Target, a SiaC family regulatory phosphoprotein domain-containing protein from Bacteroidota: MEKILFIEETEETPLIKLDSESGLMEISGRSLPENASSFFEPVHKWLSDYLSNPAINTTMHLKLEYFNSSSAKQIMQIILLFEQLHLKSNNVKILWFYSQTDELIESRGRELKNLVNIPFELTQF

Starting nanobody, numbered sequentially rather than by an antibody scheme: DVQLQASGGGSVQAGGSLRLSCVASQNIDGLYSMGWYRQVPGSQRERVALIWEGFEFVAGSVEGRFTISRDNAKNSIYLQMNNLKPEDSAVYYCRAHYKQPYWGQGTQVTVSS

The site was mainly helical, running over target residues S69, A72, K73, M76, Q77, L80 and E83, and over R108, E111, L112, N114 and L115. All structures and outcomes here came from computation, and no affinity was measured.

The binder's CDR2 supplied most of the starting interface. W52 lay against target A72, M76, L112 and L115, with L50 touching M76 and L115. Binder F55 covered S69 and K73, F57 covered K73, M76, Q77 and L80, and E53 formed a salt bridge with R108. Outside CDR2, binder S33 touched L115, R95 hydrogen-bonded to N114, and framework R47 reached both E83 and the L115 backbone. This design served as the initial lead, and every substitution below was made in the binder.

The first candidate carried E53D, F55T, F57L and R95Y, and its modelled interaction was much weaker. D53 kept the salt bridge to target R108, but the smaller T55 and L57 touched only M76, while Y95 bonded to E111 in place of N114. The binder shifted and R47 lost both its partners, which new contacts from CDR1 apparently could not offset.

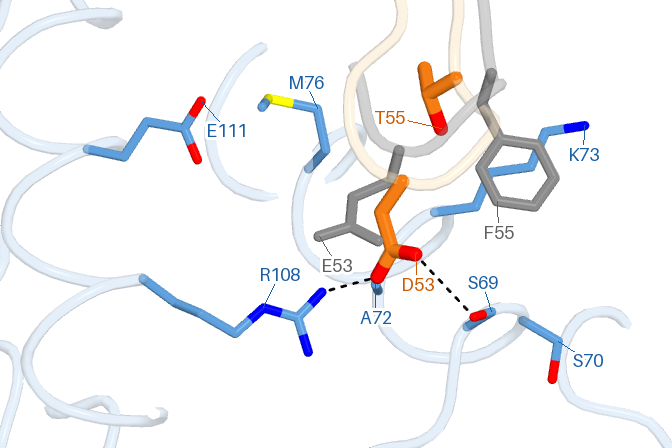
E53D and F55T near target S69, K73, M76 and R108, with old side chains in gray, new ones in orange and target residues in blue. Only one of the repeated predictions is pictured each time, with dashes for its possible hydrogen bonds; the description keeps to bonds found in a majority of the models.

Y32A, E53D, E56P and H97M together were predicted to be beneficial. Binder E53 had sat near the like charge of target E111, whereas the shorter D53 kept the R108 salt bridge and added a hydrogen bond to S69. A32 in CDR1 settled against E111 and M97 in CDR3 against N114, residues their predecessors had only grazed. W52 also reached R108, while P56 made no lasting contact. The gain could not be assigned to one substitution, and all four passed into what was now the current lead.

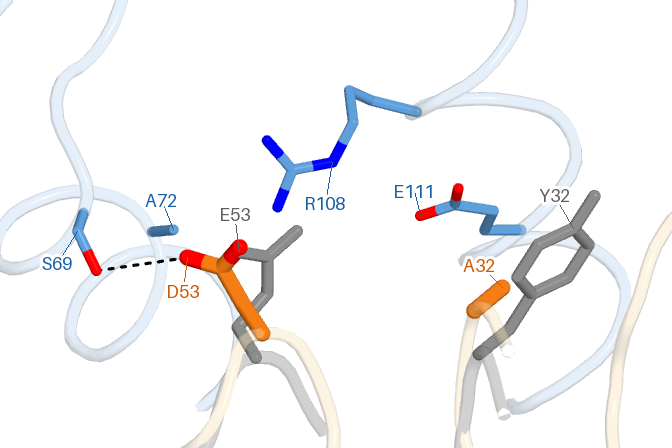
E53D and Y32A with target S69, A72, R108 and E111.

Predicted binding was sharply reduced by D53N with F57M. The neutral N53 still hydrogen-bonded to target R108 but gave up the salt bridge and the bond to S69. M57 retained only M76, suggesting that a flexible chain covered this helix less well than a flat ring.

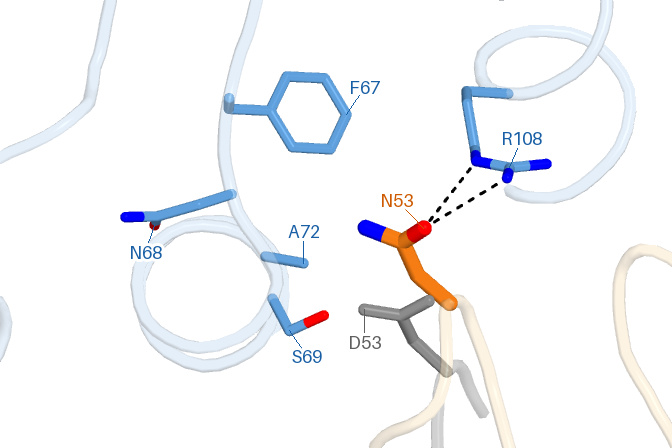
D53N among target F67, S69, A72 and R108.

For S33T, D53G, F55S and F57W, the predicted effect was strongly negative. G53 had no side chain to pair with target R108, and W57, although larger than phenylalanine, lost K73 and Q77. Binder W52 left L115 for F67, I75 and W96. T33 added E111 and S55 bonded to the S69 backbone, but these gains seemed too small to compensate.

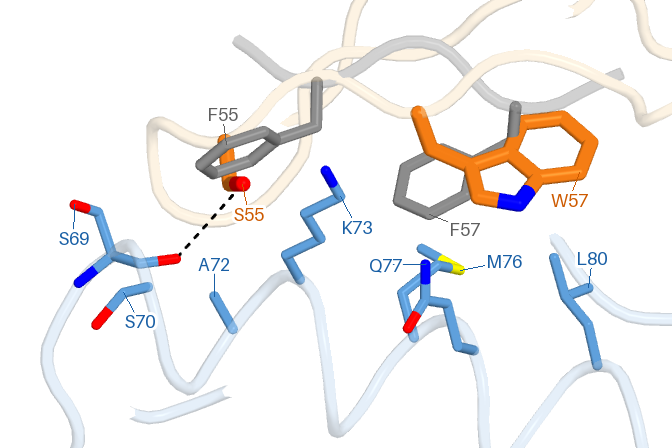
F57W and F55S along target S69, K73, M76, Q77 and L80.

Pairing L50R with D53Y was predicted to diminish binding greatly. R50 found the backbone of target N114, and Y53 lay against F67, S69 and A72, with a hydrogen bond replacing the salt bridge to R108. The binder moved, and R47 came away from E83 and L115. The two bulkier residues may have made their contacts at the expense of the original alignment.

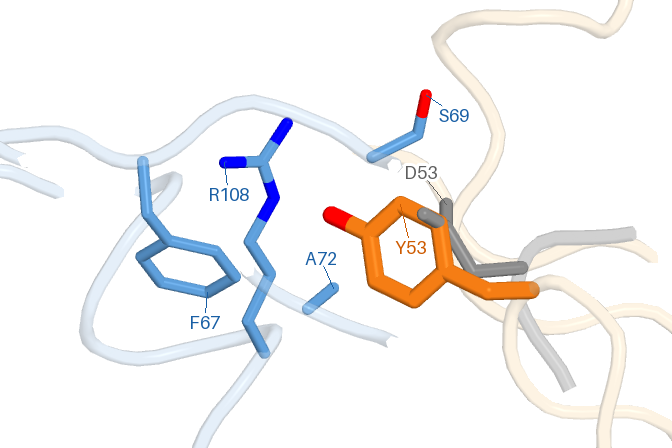
D53Y beside target F67, S69, A72 and R108.

G30S, L31F, M97Q and Q100G were predicted to be about neutral as a set. Binder positions 30, 31 and 100 had no persistent target contact before or after. Q97 only brushed target N114, so the closer fit of methionine there appeared dispensable. The current lead was kept.

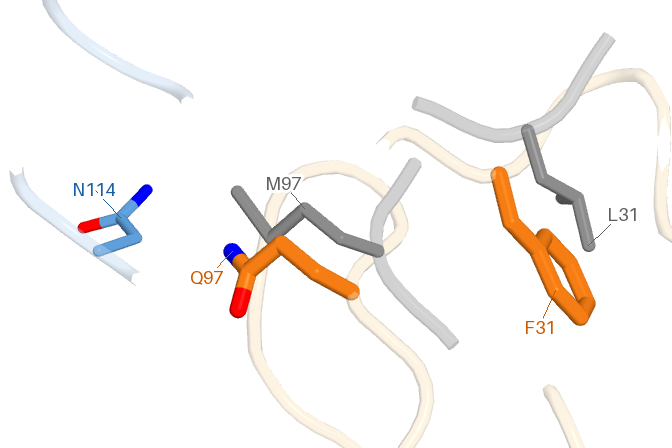
M97Q and L31F, shown with target N114.

With A32K, W52L, D53S and F57D, the modelled interaction became far weaker. No reliable binding arrangement emerged, so the new contacts could not be read. The set removed two central rings and the acidic partner of target R108, and put a charge where F57 had met the nonpolar M76 and L80. Any of these could have contributed.

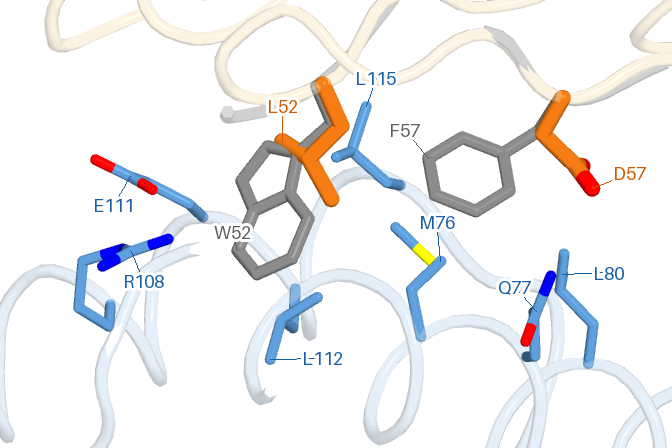
W52L and F57D, laid onto the current lead's pose, near target M76, L80, L112 and L115.

The substitutions F55L and F57Y were predicted to be highly deleterious. L55 kept target K73 but lost S69, and Y57 kept K73, M76 and L80 but lost Q77. These modest changes did not fully explain so large a drop, though they suggested that even close relatives of phenylalanine fitted less well.

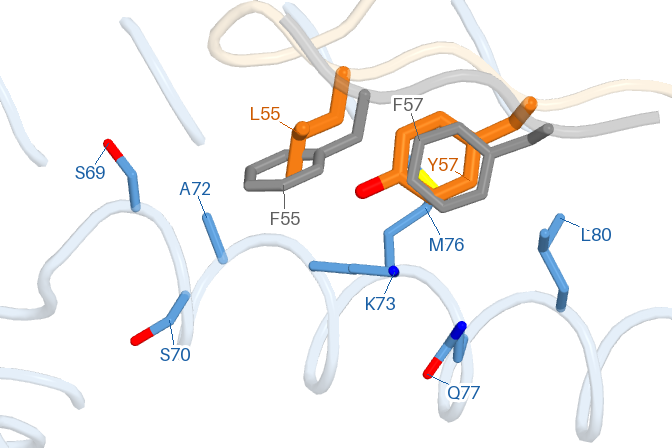
F57Y and F55L against target S69, K73, M76, Q77 and L80.

F55D combined with M97Q had a negative predicted effect. D55 touched target K73 without forming a salt bridge, and both it and binder D53 lost hold of S69. Q97 no longer engaged N114. Because M97Q had been tolerated in an earlier set, F55D was the likelier cause, perhaps through losing the ring or placing a second acid near D53.

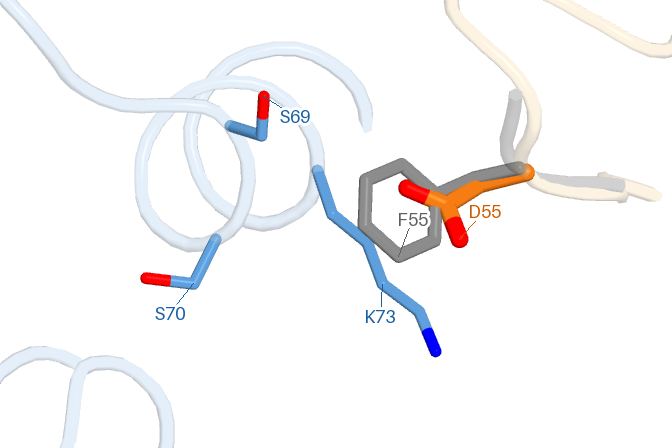
F55D next to target S69, S70 and K73.

A candidate bearing W52V, F55D, M97T and P101S showed greatly reduced predicted binding. The model could not place it on the target with confidence. Valine was probably too small to replace a tryptophan that had spanned target A72, M76, R108, L112 and L115 and bonded to E111, although the other substitutions clouded that reading.

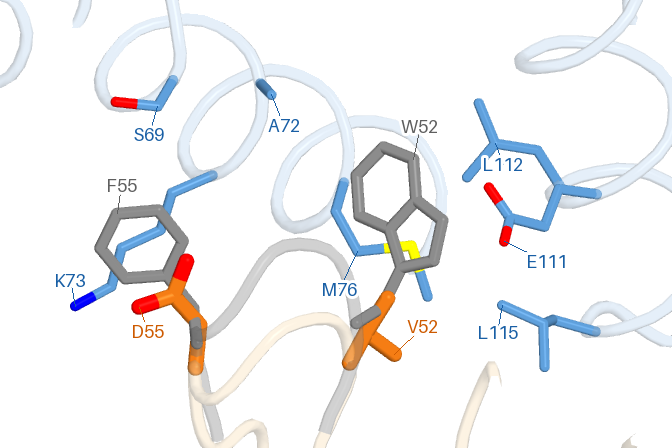
W52V and F55D with target S69, A72, K73, M76, L112 and L115.

L50S and W52L made the modelled interaction much weaker. S50 still touched target L115, but L52 reached only E111 and L112, leaving A72 and M76. The binder slid, with CDR1 gaining contacts around S107, R108 and E111 while R47 lost its partners. The tryptophan's breadth may have helped hold the binder across both helices.

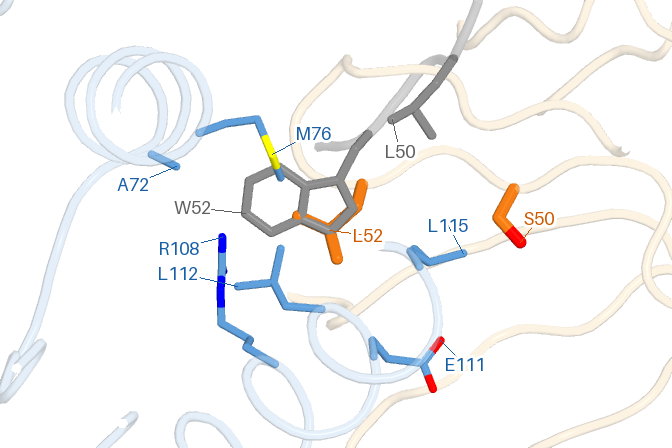
W52L and L50S facing target A72, M76, E111, L112 and L115.

The predicted effect of L50V plus F57W was large and negative. V50 preserved the contact with target L115, but W57 held only L80. Binder D53 and F55 both lost S69, and S33 lost L115, as though the larger ring or the shorter V50 had unsettled neighbouring residues.

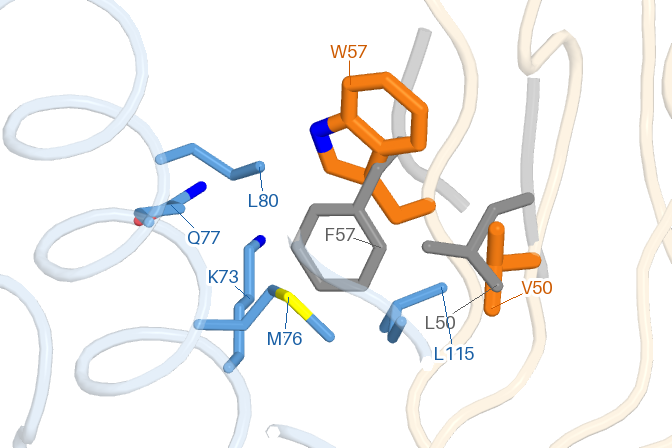
F57W and L50V near target K73, M76, Q77, L80 and L115.

A32G, S33T, F57S and R95Y were predicted to diminish binding severely. The placement of this candidate was too uncertain to interpret. Serine presumably could not cover the target's K73 to L80 patch as F57 had, and the arginine that bonded to the N114 backbone was also gone.

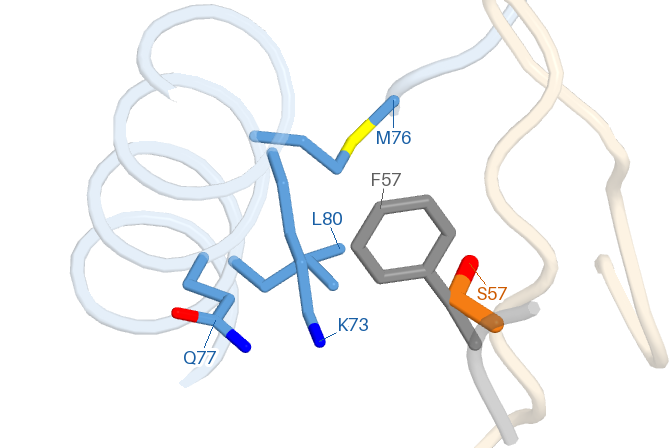
F57S beside target K73, M76, Q77 and L80.

When W52I was joined with F57Q, predicted binding fell steeply. No dependable complex was obtained. Both original rings had rested on target M76, and a smaller branched residue and a polar amide probably left too little nonpolar surface to cover it.

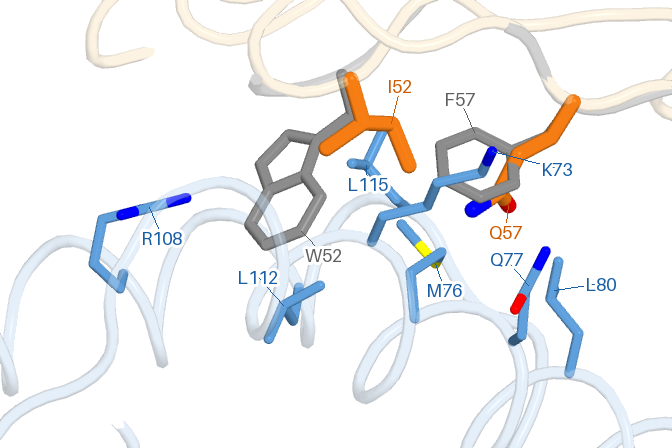
W52I and F57Q, overlaid on the current lead's pose, with target M76, L80, L112 and L115.

The set A32K, S33W, D53W and F57L was predicted to be deleterious. K32 touched target E111 without a salt bridge, W53 replaced the bonds to S69 and R108 with packing, and L57 lost L80. W33 bonded to the E111 backbone and spread over N114 and L115. The added aromatic surface may have softened the loss, which was smaller than for other candidates replacing D53 or F57.

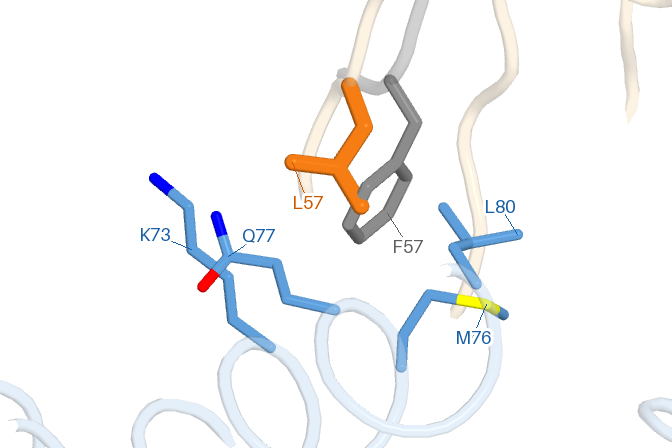
F57L against target K73, M76, Q77 and L80.

L50N with F57I left the modelled interaction far weaker. N50 stayed against target L115, but I57 kept only M76. Binder W52 also lost R108, and D53 its bond to S69. Hydrophobic character alone did not seem sufficient at position 57.

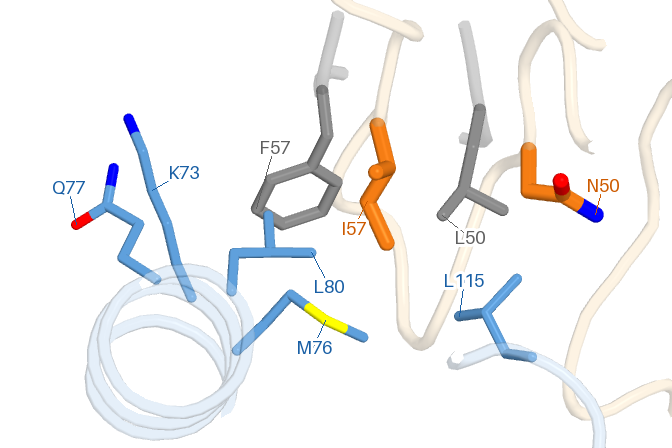
F57I and L50N with target K73, M76, Q77, L80 and L115.

V58Y and P101V were predicted to boost binding. Position 58 in CDR2 made no stable target contact with either side chain, and V101 in CDR3, like the proline, only skimmed target N114. Binder M97, however, now reached E111 and L115 as well as N114. Removing the proline may have let CDR3 settle closer, but the substitutions were not tested separately. Both were carried forward.

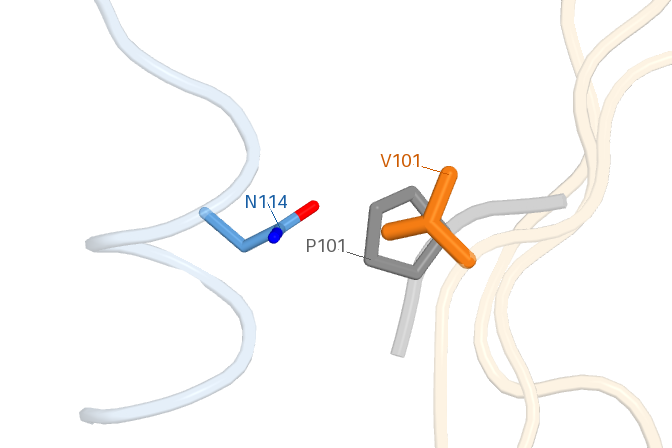
P101V near target N114.

That candidate was the best overall. It differed from the start by Y32A, E53D, E56P, V58Y, H97M and P101V, with much improved predicted binding and a confidently modelled interface.

Final sequence: DVQLQASGGGSVQAGGSLRLSCVASQNIDGLASMGWYRQVPGSQRERVALIWDGFPFYAGSVEGRFTISRDNAKNSIYLQMNNLKPEDSAVYYCRAMYKQVYWGQGTQVTVSS

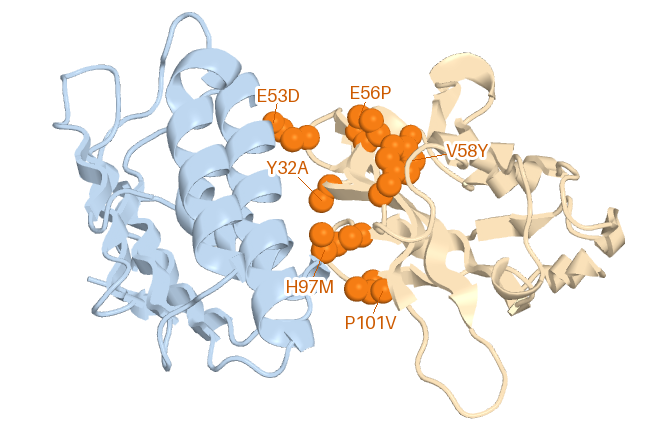
The whole final complex, with the target in pale blue, the binder in pale orange and side chains that differ from the start as orange spheres.

For this target, the predictions favored a binder with an aromatic CDR2: tryptophan at 52 spanning target A72, M76, L112 and L115, phenylalanine at 55 over S69 and K73, and phenylalanine at 57 over K73, M76, Q77 and L80. Among these rings they favored a short acid at 53, able to engage both R108 and S69. Binder R47 secured target E83 and the L115 backbone, and R95 held N114. Small residues at 32 and 33 and methionine at 97 completed the contact around E111, N114 and L115, though 97 tolerated glutamine in one set.

The predictions argued against replacing any of the three rings, even with another aromatic at 57, removing the charge at 53, or shifting the binder so that R47 let go. Changes to L50 also fared poorly. Substitutions always came in groups, so these preferences were inferred from recurring patterns. The modelled gains came from keeping the rings and the acidic charge while adjusting the residues around them.